The target is the plasmid pRiA4b Orf3-like domain-containing protein from Schleiferilactobacillus harbinensis.

Target sequence: MSKEKQYLQLKIQLQHEKPAVWRRVIVPDTMHLDQLHVVIQVVFAWDNSHIDQFWNTQSRDFLYVPYIDDDLPADQALTSKTMVWSALESGNLIYDFDFESELDQRIHLEKIVNADALTGQPAPRCIAGRGTNPYGDQEFDLDQINDRLKAAFLTENTVAQDCDLTEGNGYW

Starting nanobody, numbered sequentially along the chain: EVQLVESGGGLVQPGRSLTLSCAASGFISSKGIMGWYRQAPGKQRELVAAIAVGRTYYADSVKGRFTISRDNAKNSIYLQMNSLRPEDTALYYCAAKDIYTSKIYWGQGTQVTVSS

Folding the sequences together gives this model.
Amino acid sequence: MSKEKQYLQLKIQLQHEKPAVWRRVIVPDTMHLDQLHVVIQVVFAWDNSHIDQFWNTQSRDFLYVPYIDDDLPADQALTSKTMVWSALESGNLIYDFDFESELDQRIHLEKIVNADALTGQPAPRCIAGRGTNPYGDQEFDLDQINDRLKAAFLTENTVAQDCDLTEGNGYW
Amino acid sequence: EVQLVESGGGLVQPGRSLTLSCAASGFISSKGIMGWYRQAPGKQRELVAAIAVGRTYYADSVKGRFTISRDNAKNSIYLQMNSLRPEDTALYYCAAKDIYTSKIYWGQGTQVTVSS
Repeated sequence: MSKEKQYLQLKIQLQHEKPAVWRRVIVPDTMHLDQLHVVIQVVFAWDNSHIDQFWNTQSRDFLYVPYIDDDLPADQALTSKTMVWSALESGNLIYDFDFESELDQRIHLEKIVNADALTGQPAPRCIAGRGTNPYGDQEFDLDQINDRLKAAFLTENTVAQDCDLTEGNGYW
Repeated sequence: EVQLVESGGGLVQPGRSLTLSCAASGFISSKGIMGWYRQAPGKQRELVAAIAVGRTYYADSVKGRFTISRDNAKNSIYLQMNSLRPEDTALYYCAAKDIYTSKIYWGQGTQVTVSS
């Protein structure tokens, strides 16, 4: 059933910025949230030095977190153990990574696509975007973003390309 | 309406310890993130430590020396600062973020001065 490989088309948008700042990405349907964290950091050029977490707009009391100091609370799950597809099943995700600012990002599943949406390039891939991130001087540059995504996800066995980069440090 | 009040700042010699306290009034979700920022003269404000349910964060410059803790019954967080150095001199702010609205509340700050 190799022809059944599916991908998620996601729109990731800063919730409080005007004019709108967003990116549109294609990711494998098998992607976990810790890998999506890397995608988001790359497509907006964030420095990945803050606390990060996800939550679903329809299940606001349940958090997806990159690590837990002690026992995992009943109302939390690890991002490394949670598929993006599953987390988006009933609503949008909010990605919260910067404690000091109001840069929460809304993640919306637009549609499920096949490999044609990648135009012969590896996933994850950014296919569109708008706006400059408010803390960076970098204009939106699709080719540059995709070069960085390719480097971060170089092979299938390096998806979330260095578990130490995302899991081992939590503070990245 | 949330108000944050810091206390415990002061003048201390290098190598000594201080405990900062931050009491919150008003509603703060147990899922909210609370933490401490500091700003030294002429420098940008930086995150020092933060606490969420089941997780803590520390800036590299304070790891092993500072400890953040939370007392939900008193609606308060604390920063235990050990082995203080002159470069820890700053105005320390308590902050709380409402995870659902992303609104950030700030205290007025408490001064910590470390000098011989």

Every structure here, and every gain, loss or tie, is computed rather than measured.

What happens if Y100W enlarges an aromatic ring in the binder's CDR3? The design ranks about level, and the starting sequence remains the incumbent. Tyrosine rests against the target's W55 and R60 and hydrogen-bonds to D61 and the R60 backbone. Tryptophan keeps the packing without either bond, which suggests that those bonds add little.

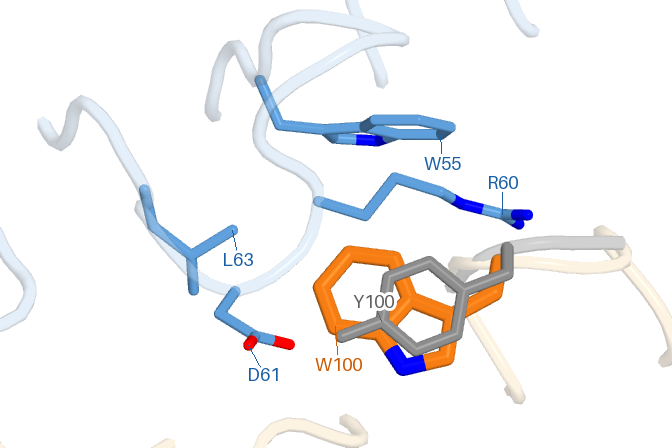
Y100W, with the old side chain in gray, the new one in orange, and target W55, R60, D61 and L63 in blue. Only one of the repeated predictions is pictured each time, with dashes for its possible hydrogen bonds; the text goes by what most predictions agree on, which may be fewer bonds.

Does it matter if Y100W comes with S29D, a new negative charge in CDR1? Predicted binding is essentially unchanged, so neither replacement is kept. Binder position 29 has no lasting contact with the target as serine or aspartate, and the tryptophan behaves as before.

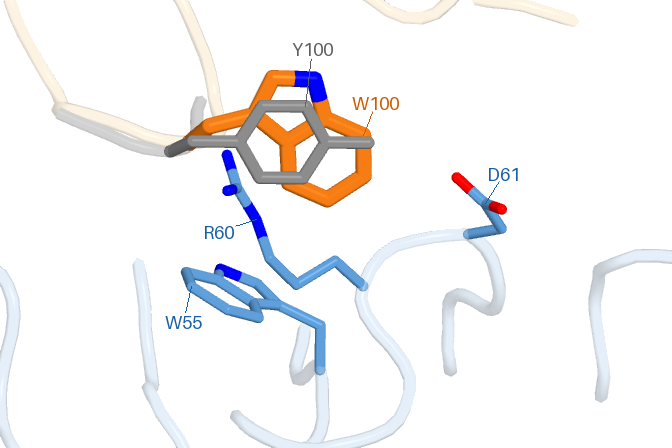
Y100W beside target W55, R60 and D61.

What about Y57F, which removes a hydroxyl from CDR2? This step ties with the incumbent, which stays. Tyrosine touches the target's I51, while phenylalanine also reaches S49 and H50. Elsewhere, binder A50 leaves target F99, and binder K97 loses its hydrogen bond to the backbone of target D98. The gains and losses may cancel.

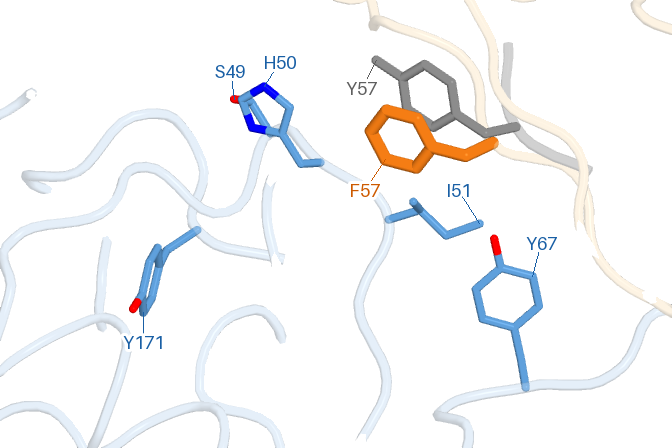
Y57F among target S49, H50, I51, Y67 and Y171.

Suppose we shorten two hydrophobic side chains, with I33V in CDR1 and V53A in CDR2? The result is a better predicted binder and becomes the incumbent. Valine at 33 covers the target's I51 and F99, as isoleucine does. Binder position 53 gives up a backbone hydrogen bond to target Q76 and only grazes L63, I68 and Q76. These contacts do not explain the gain, and we cannot assign it to either replacement alone.

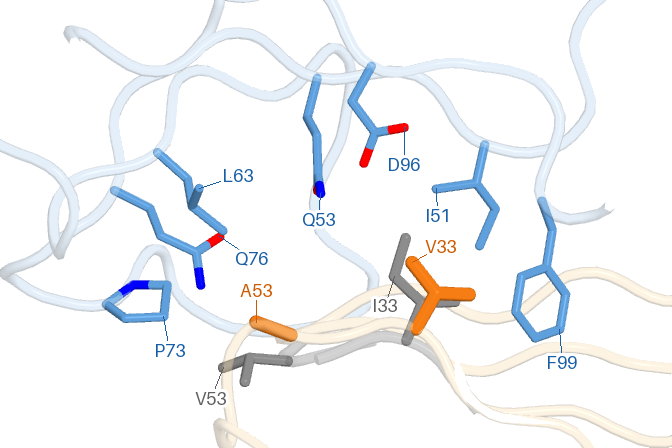
I33V and V53A with target I51, Q53, L63, P73, Q76, D96 and F99.

How does the binder fare when Y57T and Y100V exchange two rings for small, branched side chains? It ranks lower, and the pair is dropped. Threonine at 57 keeps the target's I51 but loses H50. Valine at 100 merely brushes target R60, without tyrosine's hydrogen bonds or its contact with W55. Binder Y37 also loses its bond to the backbone of target E100. Reduced aromatic surface is a plausible cause, though either site could be responsible.

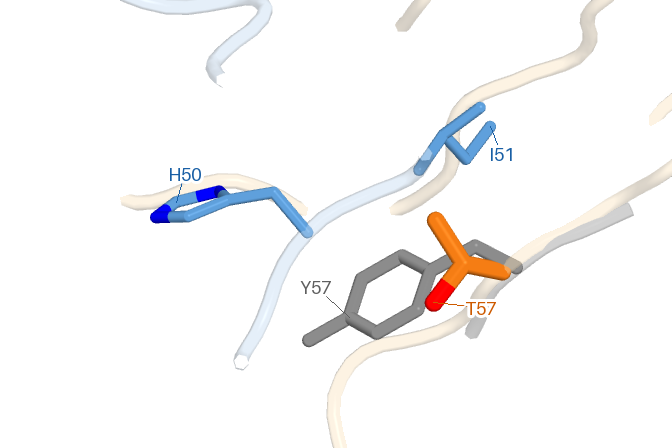
Y57T next to target H50 and I51.

What follows from adding two charges, G54D in CDR2 and S102R in CDR3? The design is a far poorer predicted binder, and it cannot be placed reliably on the target. In the incumbent, G54 makes a backbone-to-backbone hydrogen bond with target D69, while S102 touches target E102 and hydrogen-bonds to D104. Aspartate might be repelled by D69, or arginine might be too large for the serine's place, but this step cannot separate the two.

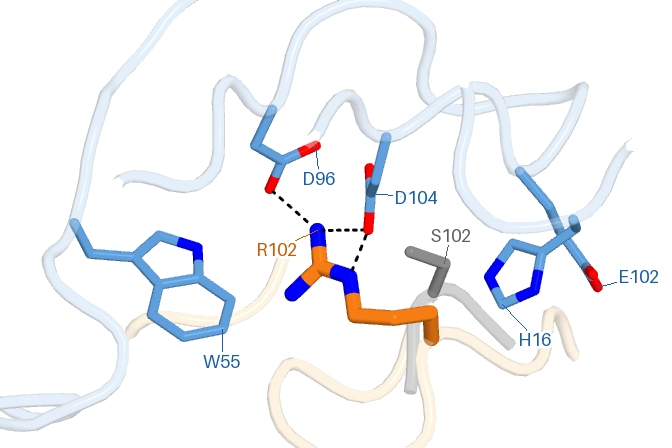
S102R with target H16, W55, D96, E102 and D104.

And if R55Y puts a neutral ring in place of the CDR2 arginine? The nanobody is predicted to bind more weakly, so arginine stays. It lies along the target's V65, P66 and Y67 and hydrogen-bonds to Q53 and the D52 backbone. Tyrosine may be unable to do both jobs, although its modelled placement is too uncertain to show new contacts.

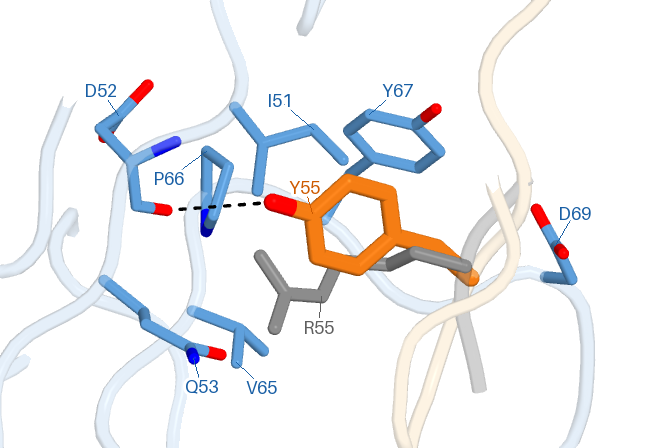
R55Y amid target I51, D52, Q53, V65, P66, Y67 and D69.

What does K97N, a shorter and uncharged side chain in CDR3, do? It ranks far below the incumbent and is discarded. Lysine forms salt bridges with the target's D96 and D104, leans on F99 and hydrogen-bonds to the S101 backbone. With asparagine, no dependable arrangement of the complex emerges. This acidic patch probably needs lysine's charge, its reach, or both.

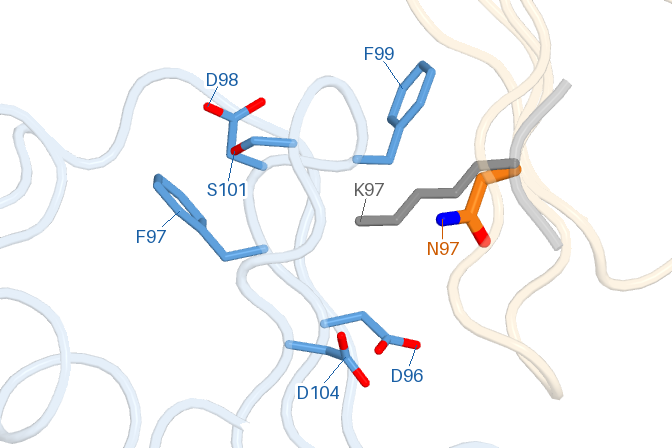
K97N with target D96, F97, D98, F99, S101 and D104.

How does a small polar side chain compare in CDR2, with R55S? It gives a poorer predicted binder, and the incumbent stands. There is no trustworthy placement to inspect, but serine is presumably too short to span the target residues that arginine reaches. Since both tyrosine and serine fall behind, a ring's bulk alone is unlikely to be the explanation.

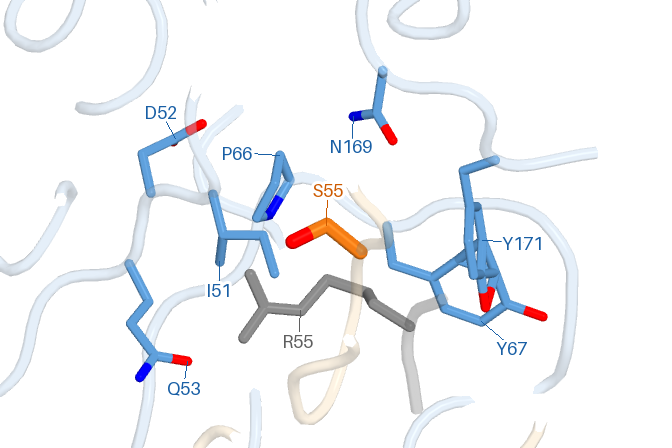
R55S with target I51, D52, Q53, P66, Y67, N169 and Y171.

Where do D98E and I104A, both in CDR3, take us? The design is predicted to bind more tightly, and both replacements enter the incumbent. Binder position 98 has no persistent target contact before or after. Isoleucine at 104 lies across the target's E100, S101 and E102, whereas alanine touches only E102 and adds a hydrogen bond to it through its own backbone.

The interface also shifts elsewhere. Binder Y37 trades its bond to the backbone of target E100 for packing and a hydrogen bond with H50, and binder R55 gains target I51. Binder L47 leaves target F99, and binder K97 loses its bond to target S101. The smaller alanine may let the nanobody settle differently, but D98E could contribute too.

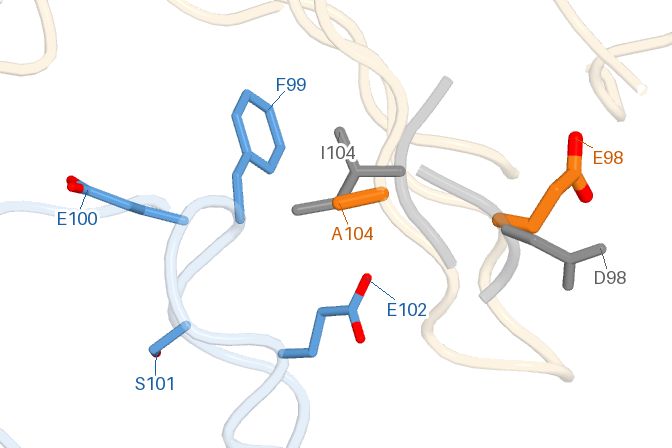
I104A and D98E with target F99, E100, S101 and E102.

What if R55F offers the target a purely hydrophobic ring in CDR2? The design ranks far lower and is set aside. Phenylalanine still meets the target's I51, V65 and Y67, with P66 in place of I68, but the hydrogen bonds to D52 and Q53 disappear. Binder Y37 and L47 both lose target H50, although L47 regains target F99 and binder K97 regains target S101. Together, the three replacements at 55 suggest that packing is insufficient without arginine's charged, hydrogen-bonding tip.

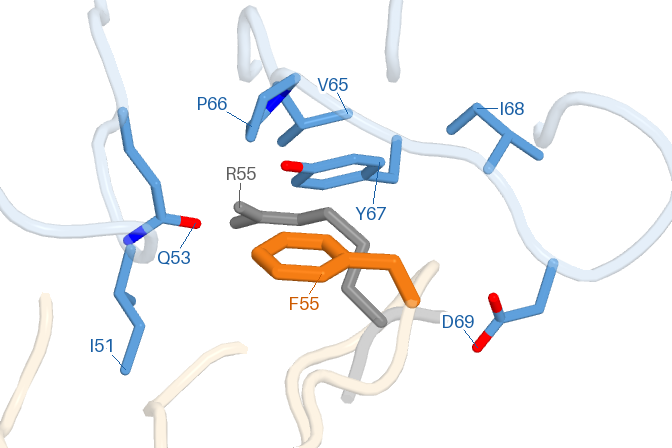
R55F among target I51, Q53, V65, P66, Y67, I68 and D69.

How does Y100W behave in the present incumbent? Again the ranking hardly moves, and tyrosine stays. This time tryptophan preserves both the packing against target R60 and the bond to its backbone, losing only the hydrogen bond to D61. That bond once more looks dispensable.

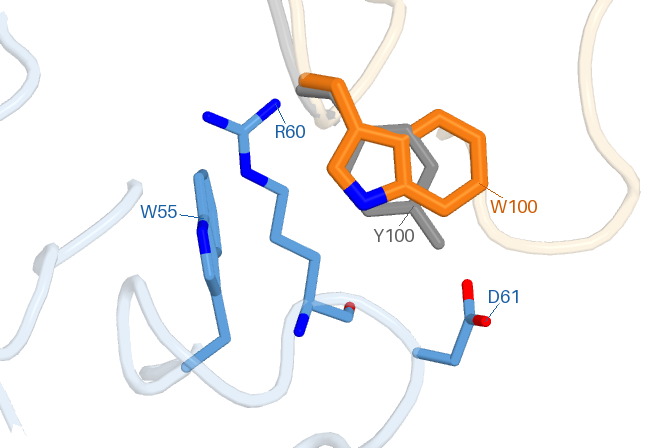
Y100W near target W55, R60 and D61.

What, then, of Y100F, which keeps the ring and removes its hydroxyl? It ranks higher and becomes the incumbent. Both hydrogen bonds go, but where tyrosine packs only against target R60, phenylalanine nestles among W55, R60, D61 and L63. Nearby, binder K31 shifts its packing from target L63 to D75, binder I99 shifts from target W55 to D96, and binder S102 stops packing against target D104. A compact, nonpolar ring seems to fit here better than tyrosine or the larger tryptophan.

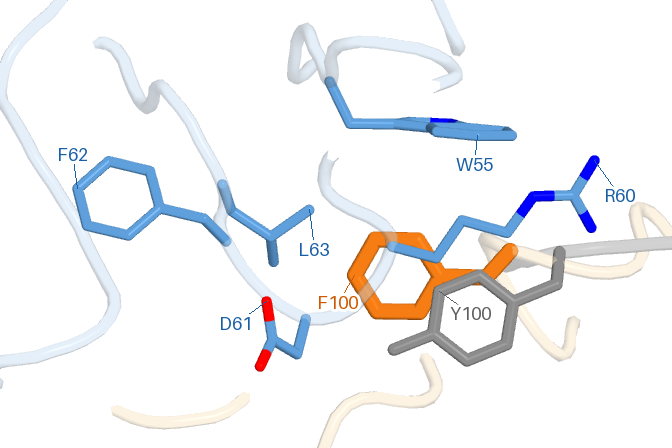
Y100F with target W55, R60, D61, F62 and L63.

What comes of placing charges at two nonpolar positions, with G35E in CDR1 and I99R in CDR3? The nanobody is predicted to bind far more weakly, so neither is carried forward. Glutamate presses against target F99, which glycine only skims, while binder Y37 and A50 lose that ring and Y37 loses a hydrogen bond to target D98. Arginine gives up isoleucine's packing against the target's Q53, L63 and D96 for a bond to the R60 backbone. New contacts from binder K31 and S102 do not compensate. Crowding target F99 with a charge and removing the isoleucine are both plausible causes.

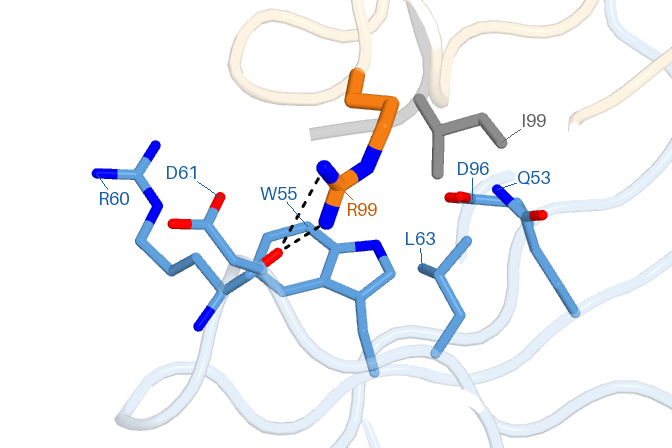
I99R with target Q53, W55, R60, D61, L63 and D96.

Does A53I, a larger hydrophobic side chain in CDR2, change the picture? It makes a poorer predicted binder, and alanine is retained. Either residue makes only glancing contact with the target's I68 and Q76. Farther away, binder Y37 loses its packing against target H50, and binder I99 moves from target D96 to W55. The local contacts leave the loss unexplained, though a preference for a small residue would also fit the earlier step containing V53A.

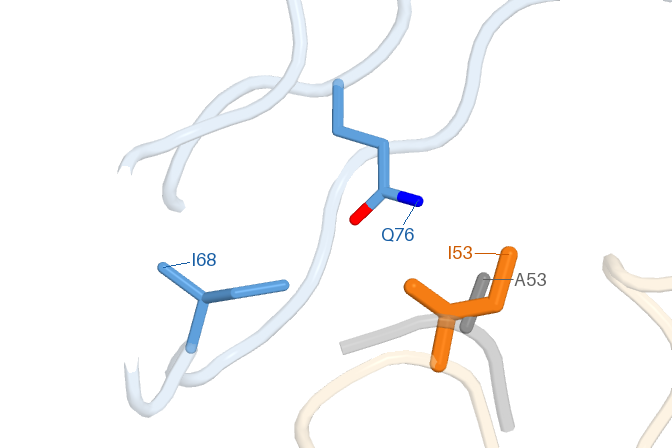
A53I beside target I68 and Q76.

The best design carries I33V, V53A, D98E, Y100F and I104A. It ranks far above the start, and its interface is predicted with moderate confidence.

Final sequence: EVQLVESGGGLVQPGRSLTLSCAASGFISSKGVMGWYRQAPGKQRELVAAIAAGRTYYADSVKGRFTISRDNAKNSIYLQMNSLRPEDTALYYCAAKEIFTSKAYWGQGTQVTVSS

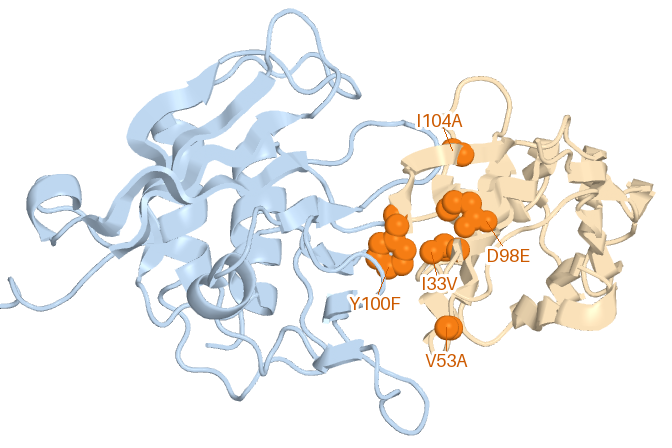
The final complex, with the target in pale blue, the binder in pale orange and the side chains that differ from the start as orange spheres.

So what does this target want from a binder? The predictions favor two long, positive side chains: K97, bridging the target's D96 and D104, and R55, combining hydrophobic packing with hydrogen bonds to the target's D52 and Q53. At binder position 100 they favor an aromatic ring against the target's W55 and R60, with phenylalanine the best of those tried. At binder position 57, tyrosine and phenylalanine serve about equally beside target I51.

In the modelled complex, binder V33, Y37, A50, A95 and W106 surround target F99, binder G54 and T56 hydrogen-bond to target D69, and binder K31 and R45 form salt bridges with target D75 and E100, respectively. Small residues appear to suit binder positions 53 and 104, although the evidence at 104 comes only from a paired step.

The predictions disfavor replacing the binder's R55 or K97 and putting isoleucine at 53. They also disfavor shrinking the rings at 57 and 100 together, and the charged pairs G54D with S102R and G35E with I99R. Although this target surface is acidic, a binder's charge appears to help only where the side chain also fits.